Tuning a minibinder against alkyl hydroperoxide reductase AhpD

The starting design is a 74-residue helical minibinder that rests its second and third helices against the bacterial alkyl hydroperoxide reductase AhpD. All structures and binding outcomes here are computed predictions, not measurements.

Target sequence: MSTFKVPTKDEVSEGNKAIFEKLEAGLGFVPNLYASFAHNETALGDYMALQNRKSTLKAKEREVINLVVSQVNECQYCLSAHTVLGRMNGFSDEQILEIRTGQASFDKKLDALAKFVKDATVNRSKPGRESVENLFSAGYSSANLVDIIMVIGDKIISNFIHGATQVPVDFPLAPELAEVAL

Starting design: QDFEEAFEELLEKAKNAGPDDARKVLADFEELFQEFFEEHDDDDDDDDDEEFRRIALSYYLIIWRYVEELERRQ

Along the binder's third helix, Arg53, Leu57 and Tyr60 gather around target Met88, while Leu61, Trp64 and Arg65 cover a patch formed by target Phe29 and Asp170 to Pro172. From the second helix, Phe33 and Phe37 lie against the target stretch from Arg87 to Gly90, and Glu30 forms a salt bridge with target Arg87. Each variant is compared with the reference, meaning the best design so far, and every edit is in the binder.

1. Is p.Trp64Leu an upgrade over the reference for binding? No, it is predicted to be a large downgrade. In the third helix, the tryptophan lies against target Asp170, Phe171 and Pro172; with leucine, the binder cannot be placed reliably on the target. A broad aromatic ring suits phenylalanine and proline neighbours, and leucine probably covers too little of this loop. Trp64 stays.

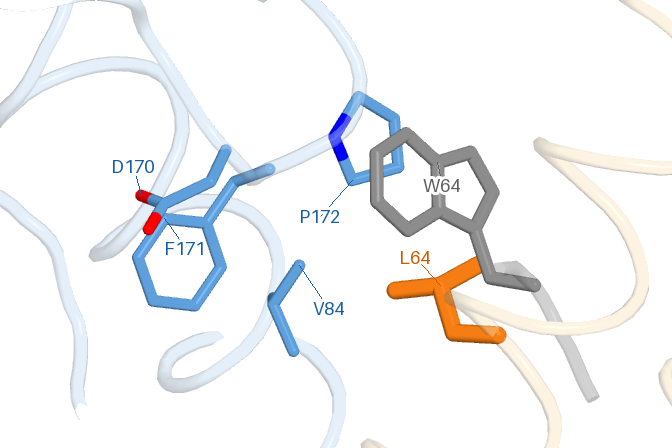
The p.Trp64Leu site, with the old side chain in gray, the new one in orange, and target Val84, Asp170, Phe171 and Pro172 in blue. Throughout, dashed lines are the polar contacts of just the one model drawn; the text follows the consensus of the predictions, so the two can differ.

2. Is p.Phe37Met an upgrade? Yes, a predicted upgrade. Phenylalanine at this second-helix position presses against target Met88, Asn89 and Gly90, whereas methionine only grazes them. Lighter contact does not itself explain a gain, though a flexible chain may let the surrounding interface settle more comfortably than a rigid ring does. This variant becomes the reference.

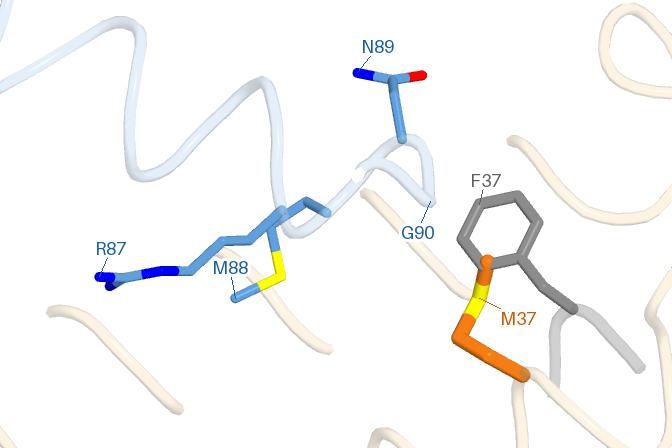
The p.Phe37Met site with target Arg87, Met88, Asn89 and Gly90.

3. How does the p.Asp45Glu variant bind compared with the reference? It is expected to bind about as well. The aspartate, in the binder's acidic loop, only brushes target Lys58 and Lys60, and the longer glutamate finds no lasting partner. The charge is preserved and there seems little contact to lose. The edit is not kept.

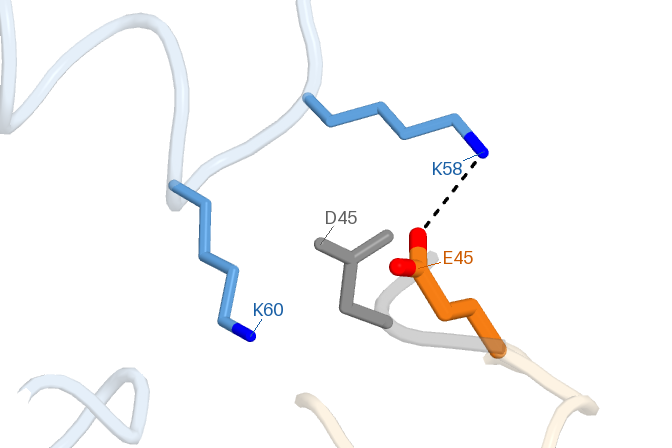
The p.Asp45Glu site with target Lys58 and Lys60.

4. Does p.Ser58Lys favour binding or disfavour it? It strongly favours it, by prediction. The third-helix serine makes a hydrogen bond to the backbone of target Gly26. Lysine bonds instead to the backbone of target Ala25 and lies along Gly26 and Leu27. Its length probably lets it do both jobs, offering a polar tip and a greasy stem. The edit is carried forward.

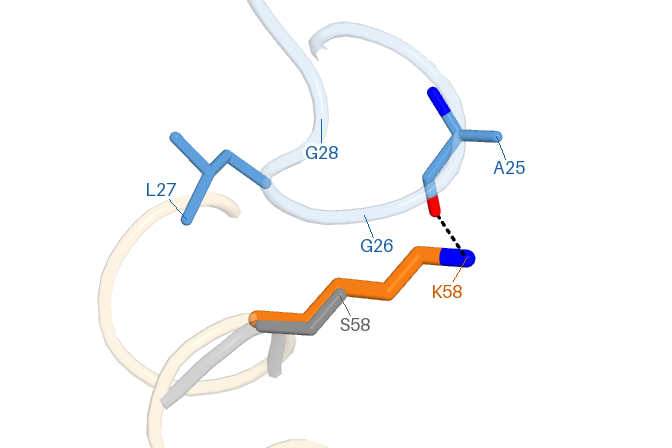
The p.Ser58Lys site with target Ala25, Gly26, Leu27 and Gly28.

5. In terms of binding, is the p.Asp49Asn variant an improvement or a regression? Neither; it is computed to perform on par. Neither residue at this third-helix position holds on to the target, so the negative charge appears dispensable. The reference is unchanged.

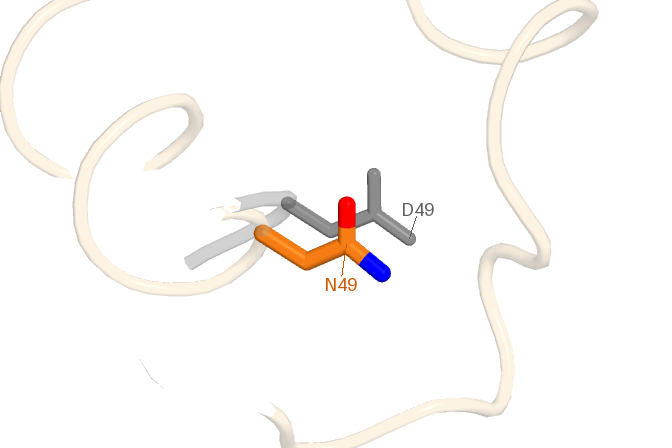
The p.Asp49Asn site, with no target residue near enough to draw.

6. Is p.Glu50Val an upgrade over the reference for binding? Yes, it is modelled as an upgrade. Neither glutamate nor valine engages the target from this third-helix position, but binder Asp45 now rests against target Lys58 and hydrogen-bonds to the backbone of target Ala59. The benefit may therefore be indirect, arising from a shift in the neighbouring acidic loop. The edit joins the reference.

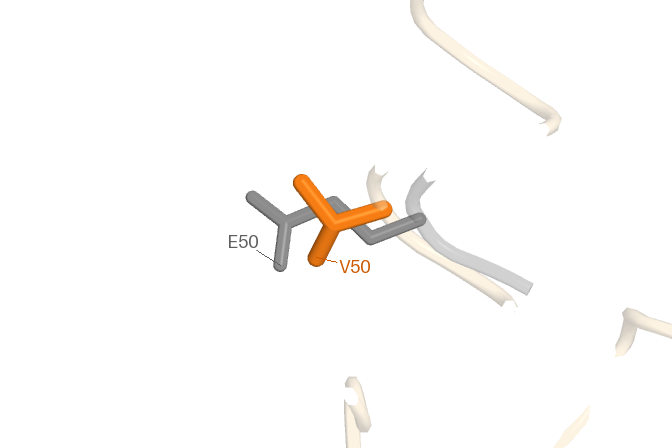
The p.Glu50Val site, with no target residue close enough to show.

7. Is p.Gln34Glu an upgrade? No, the prediction is more of a sidegrade. This second-helix position makes no stable contact with the target as either an amide or an acid. Binder Met37 settles against target Asn89 in the variant, but with no evident benefit, and Gln34 is retained.

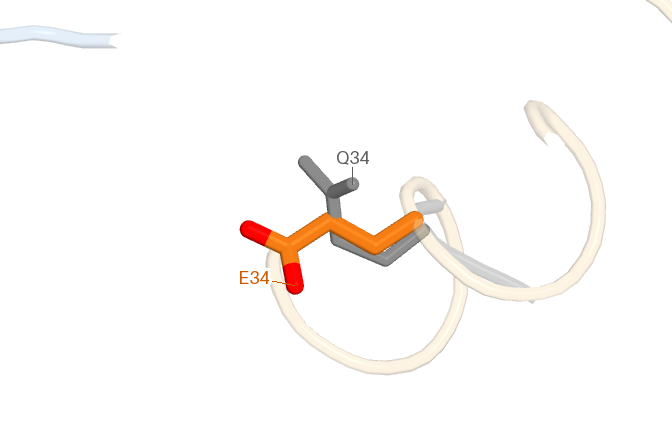
The p.Gln34Glu site, with no target residue in drawing range.

8. How does the p.Phe33Ala variant bind compared with the reference? It is predicted to bind more weakly. From the second helix, the phenylalanine ring leans on target Arg87 and Met88, and alanine keeps neither contact. Binder Met37 moves in against target Met88, but apparently cannot replace the ring's hydrophobic surface. Phe33 stays.

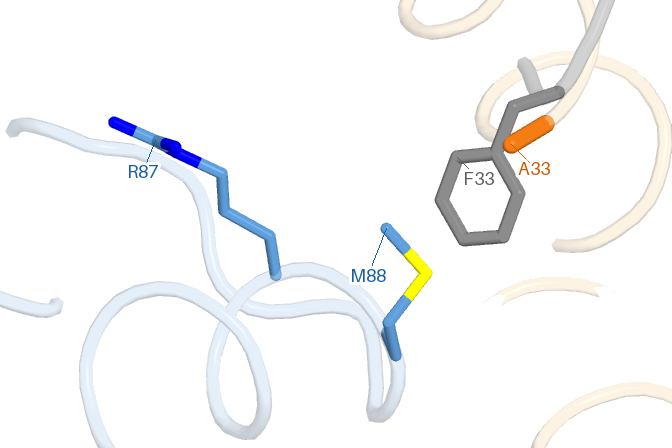
The p.Phe33Ala site with target Arg87 and Met88.

9. Does p.Phe29Thr favour binding or disfavour it? It is computed to disfavour it heavily. The binder's own Phe29, in the second helix, only skims target Met88, and threonine loses even that. In the binder's loop, Asp42 gains a salt bridge to target Lys60 while Asp45 stops resting on target Lys58. So large a loss from so light a contact suggests that the ring supports the binder's fold. The edit is dropped.

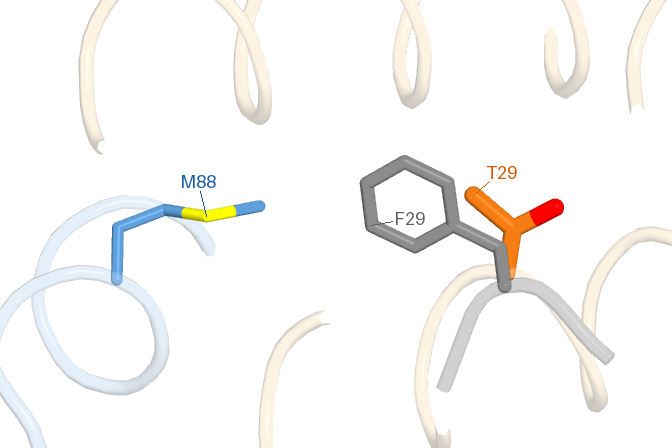
The p.Phe29Thr site with target Met88.

10. For binding, is the p.Ile63Ala variant an improvement or a regression? A large predicted regression. Neither side chain at this third-helix position has a lasting target contact, and the salt bridge gained between binder Glu30 and target Arg87 does not explain the loss. Isoleucine may brace the helix that presents binder Tyr60 and Trp64, a job for which alanine would be too small. Ile63 stays.

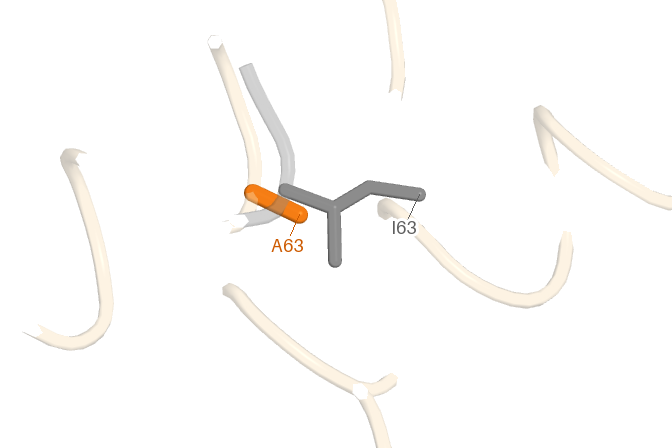
The p.Ile63Ala site, with no target residue near enough to draw.

11. Is p.Leu11Phe an upgrade over the reference for binding? No, it is modelled as a sideways move. The position lies in the first helix, and neither residue engages the target. The binder seems to tolerate one large hydrophobic side chain in place of another here. The reference keeps leucine.

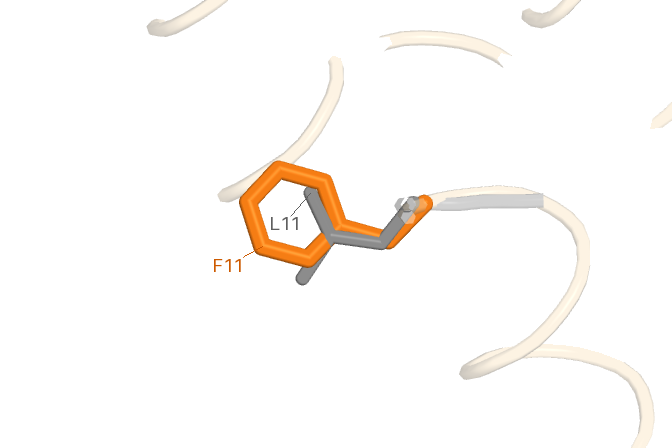
The p.Leu11Phe site, with no target residue close enough to show.

12. Is p.Asp45Leu an upgrade? No, a steep downgrade is predicted. In the present reference, this loop aspartate rests on target Lys58 and hydrogen-bonds to the backbone of Ala59. Leucine does neither, and binder Arg53 also loses its packing against target Met88 and Asn89, although binder Asp42 gains a salt bridge to target Lys60. Glutamate's neutral result, from before these Asp45 contacts form, is compatible with a loop that prefers a polar or acidic residue here. Asp45 stays.

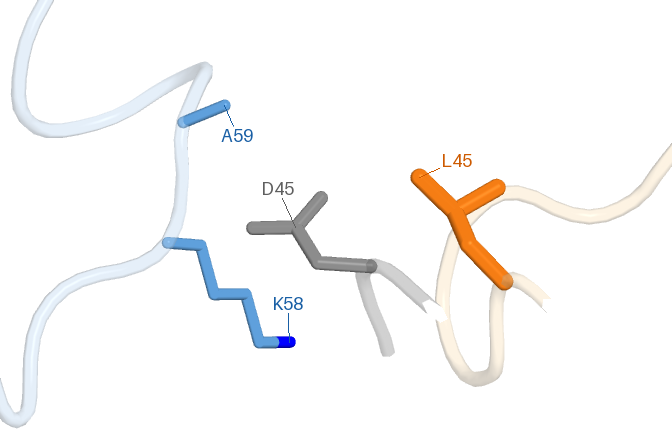
The p.Asp45Leu site with target Lys58 and Ala59.

13. How does the p.Asp41Ala variant bind compared with the reference? It is expected to bind much as the reference does. Alanine removes this loop residue's salt bridge with target Lys60 and puts nothing in its place. Salt bridges exposed to water often contribute little, which may be the case here. The edit is not adopted.

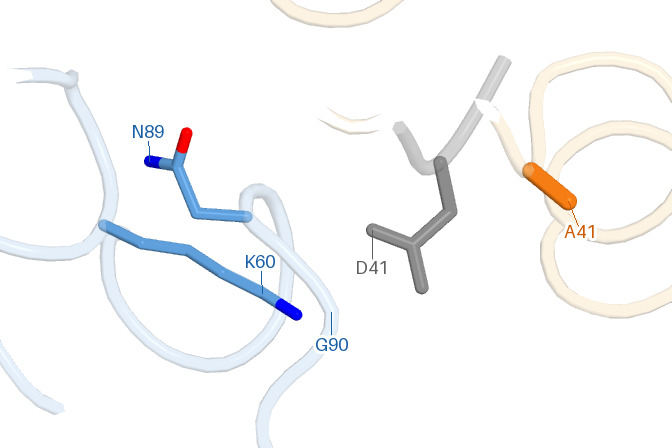
The p.Asp41Ala site with target Lys60, Asn89 and Gly90.

14. Does p.Lys58Tyr favour binding or disfavour it? It disfavours it, by prediction. Tyrosine preserves this third-helix position's contact with target Gly26 and Leu27 and adds Gly28, but gives up the hydrogen bond to the Ala25 backbone. Serine offers a backbone bond and tyrosine offers packing, so lysine plausibly beats each by supplying both. The binder keeps Lys58.

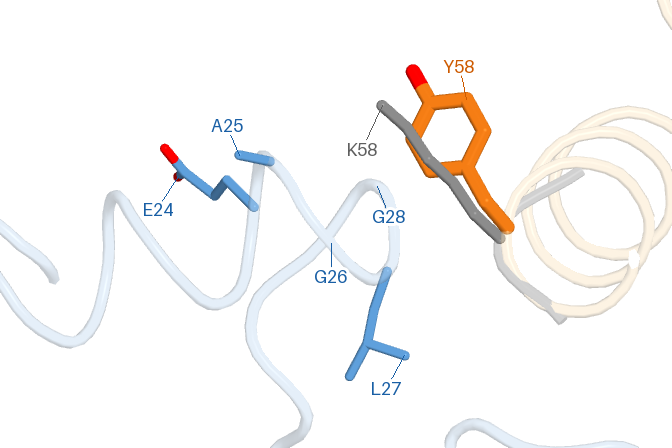
The p.Lys58Tyr site with target Glu24 through Gly28.

15. In terms of binding, is the p.Asp41Arg variant an improvement or a regression? Neither; it is computed to be on par. The loop again loses its salt bridge to target Lys60, and arginine finds no stable partner. With both removal and reversal of the charge tolerated, that bridge looks incidental. The reference stands.

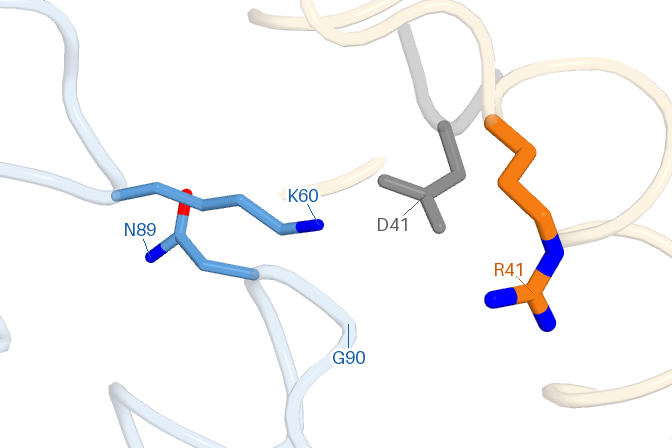
The p.Asp41Arg site with target Lys60, Asn89 and Gly90.

16. Is p.Ala56Leu an upgrade over the reference for binding? No, it is modelled as a major downgrade. The third-helix alanine only just reaches target Met88, while leucine presses against it, and binder Glu30 gains a salt bridge to target Arg87. More contact need not mean a better fit: the extra bulk probably crowds the space that target Met88 occupies. The edit is set aside.

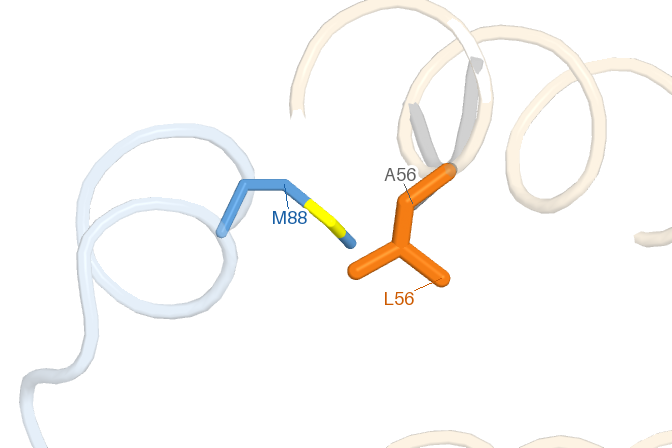
The p.Ala56Leu site with target Met88.

17. Is p.Ala56Lys an upgrade? No, a severe predicted downgrade. Alanine sits lightly beside target Met88, whereas with lysine no trustworthy arrangement of the complex emerges. Since leucine also fares badly, size is the likeliest shared problem, and a charge in these hydrophobic surroundings may add to it. Ala56 stays.

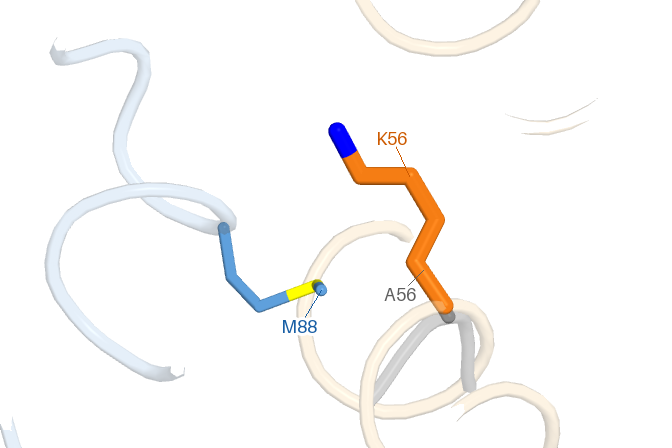
The p.Ala56Lys site with target Met88.

The best design overall carries p.Phe37Met, p.Glu50Val and p.Ser58Lys. It is predicted to bind far better than the starting design, and its interface is modelled with confidence.

Final design: QDFEEAFEELLEKAKNAGPDDARKVLADFEELFQEFMEEHDDDDDDDDDVEFRRIALKYYLIIWRYVEELERRQ

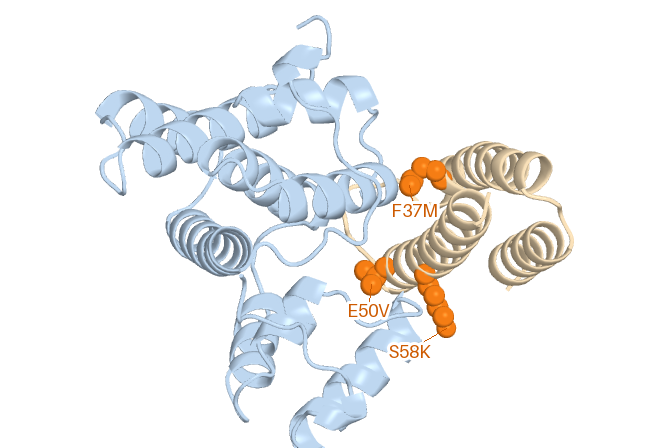
The whole final complex, with the target in pale blue, the binder in pale orange, and side chains that differ from the start as orange spheres.

The predictions favour a binder that covers two largely hydrophobic patches on AhpD. Around target Met88, that means aromatic rings at binder Phe33 and Tyr60, an aliphatic Leu57, and a long Arg53 that also hydrogen-bonds to target Asn89. Over target Phe29 and the Asp170 to Pro172 loop, it means binder Leu61, Arg65 and the broad ring of Trp64. Of these, only Phe33 and Trp64 are tested by edits; the case for the rest comes from modelled contacts.

At the edges, the predictions favour lysine at binder position 58, which both bonds to and lies along target Ala25 to Leu27, and an acidic residue at binder position 45, beside target Lys58 and Ala59. They also prefer methionine to phenylalanine at binder position 37 and valine to glutamate at 50, probably for indirect reasons.

In the binder, they argue against enlarging Ala56, putting leucine at position 45, and shrinking Phe33 or Trp64. The same caution applies to shrinking binder Phe29 or Ile63, which may hold the interface in shape while scarcely meeting the target. Changing the charge at binder positions 34, 41 or 49 is expected to make little difference.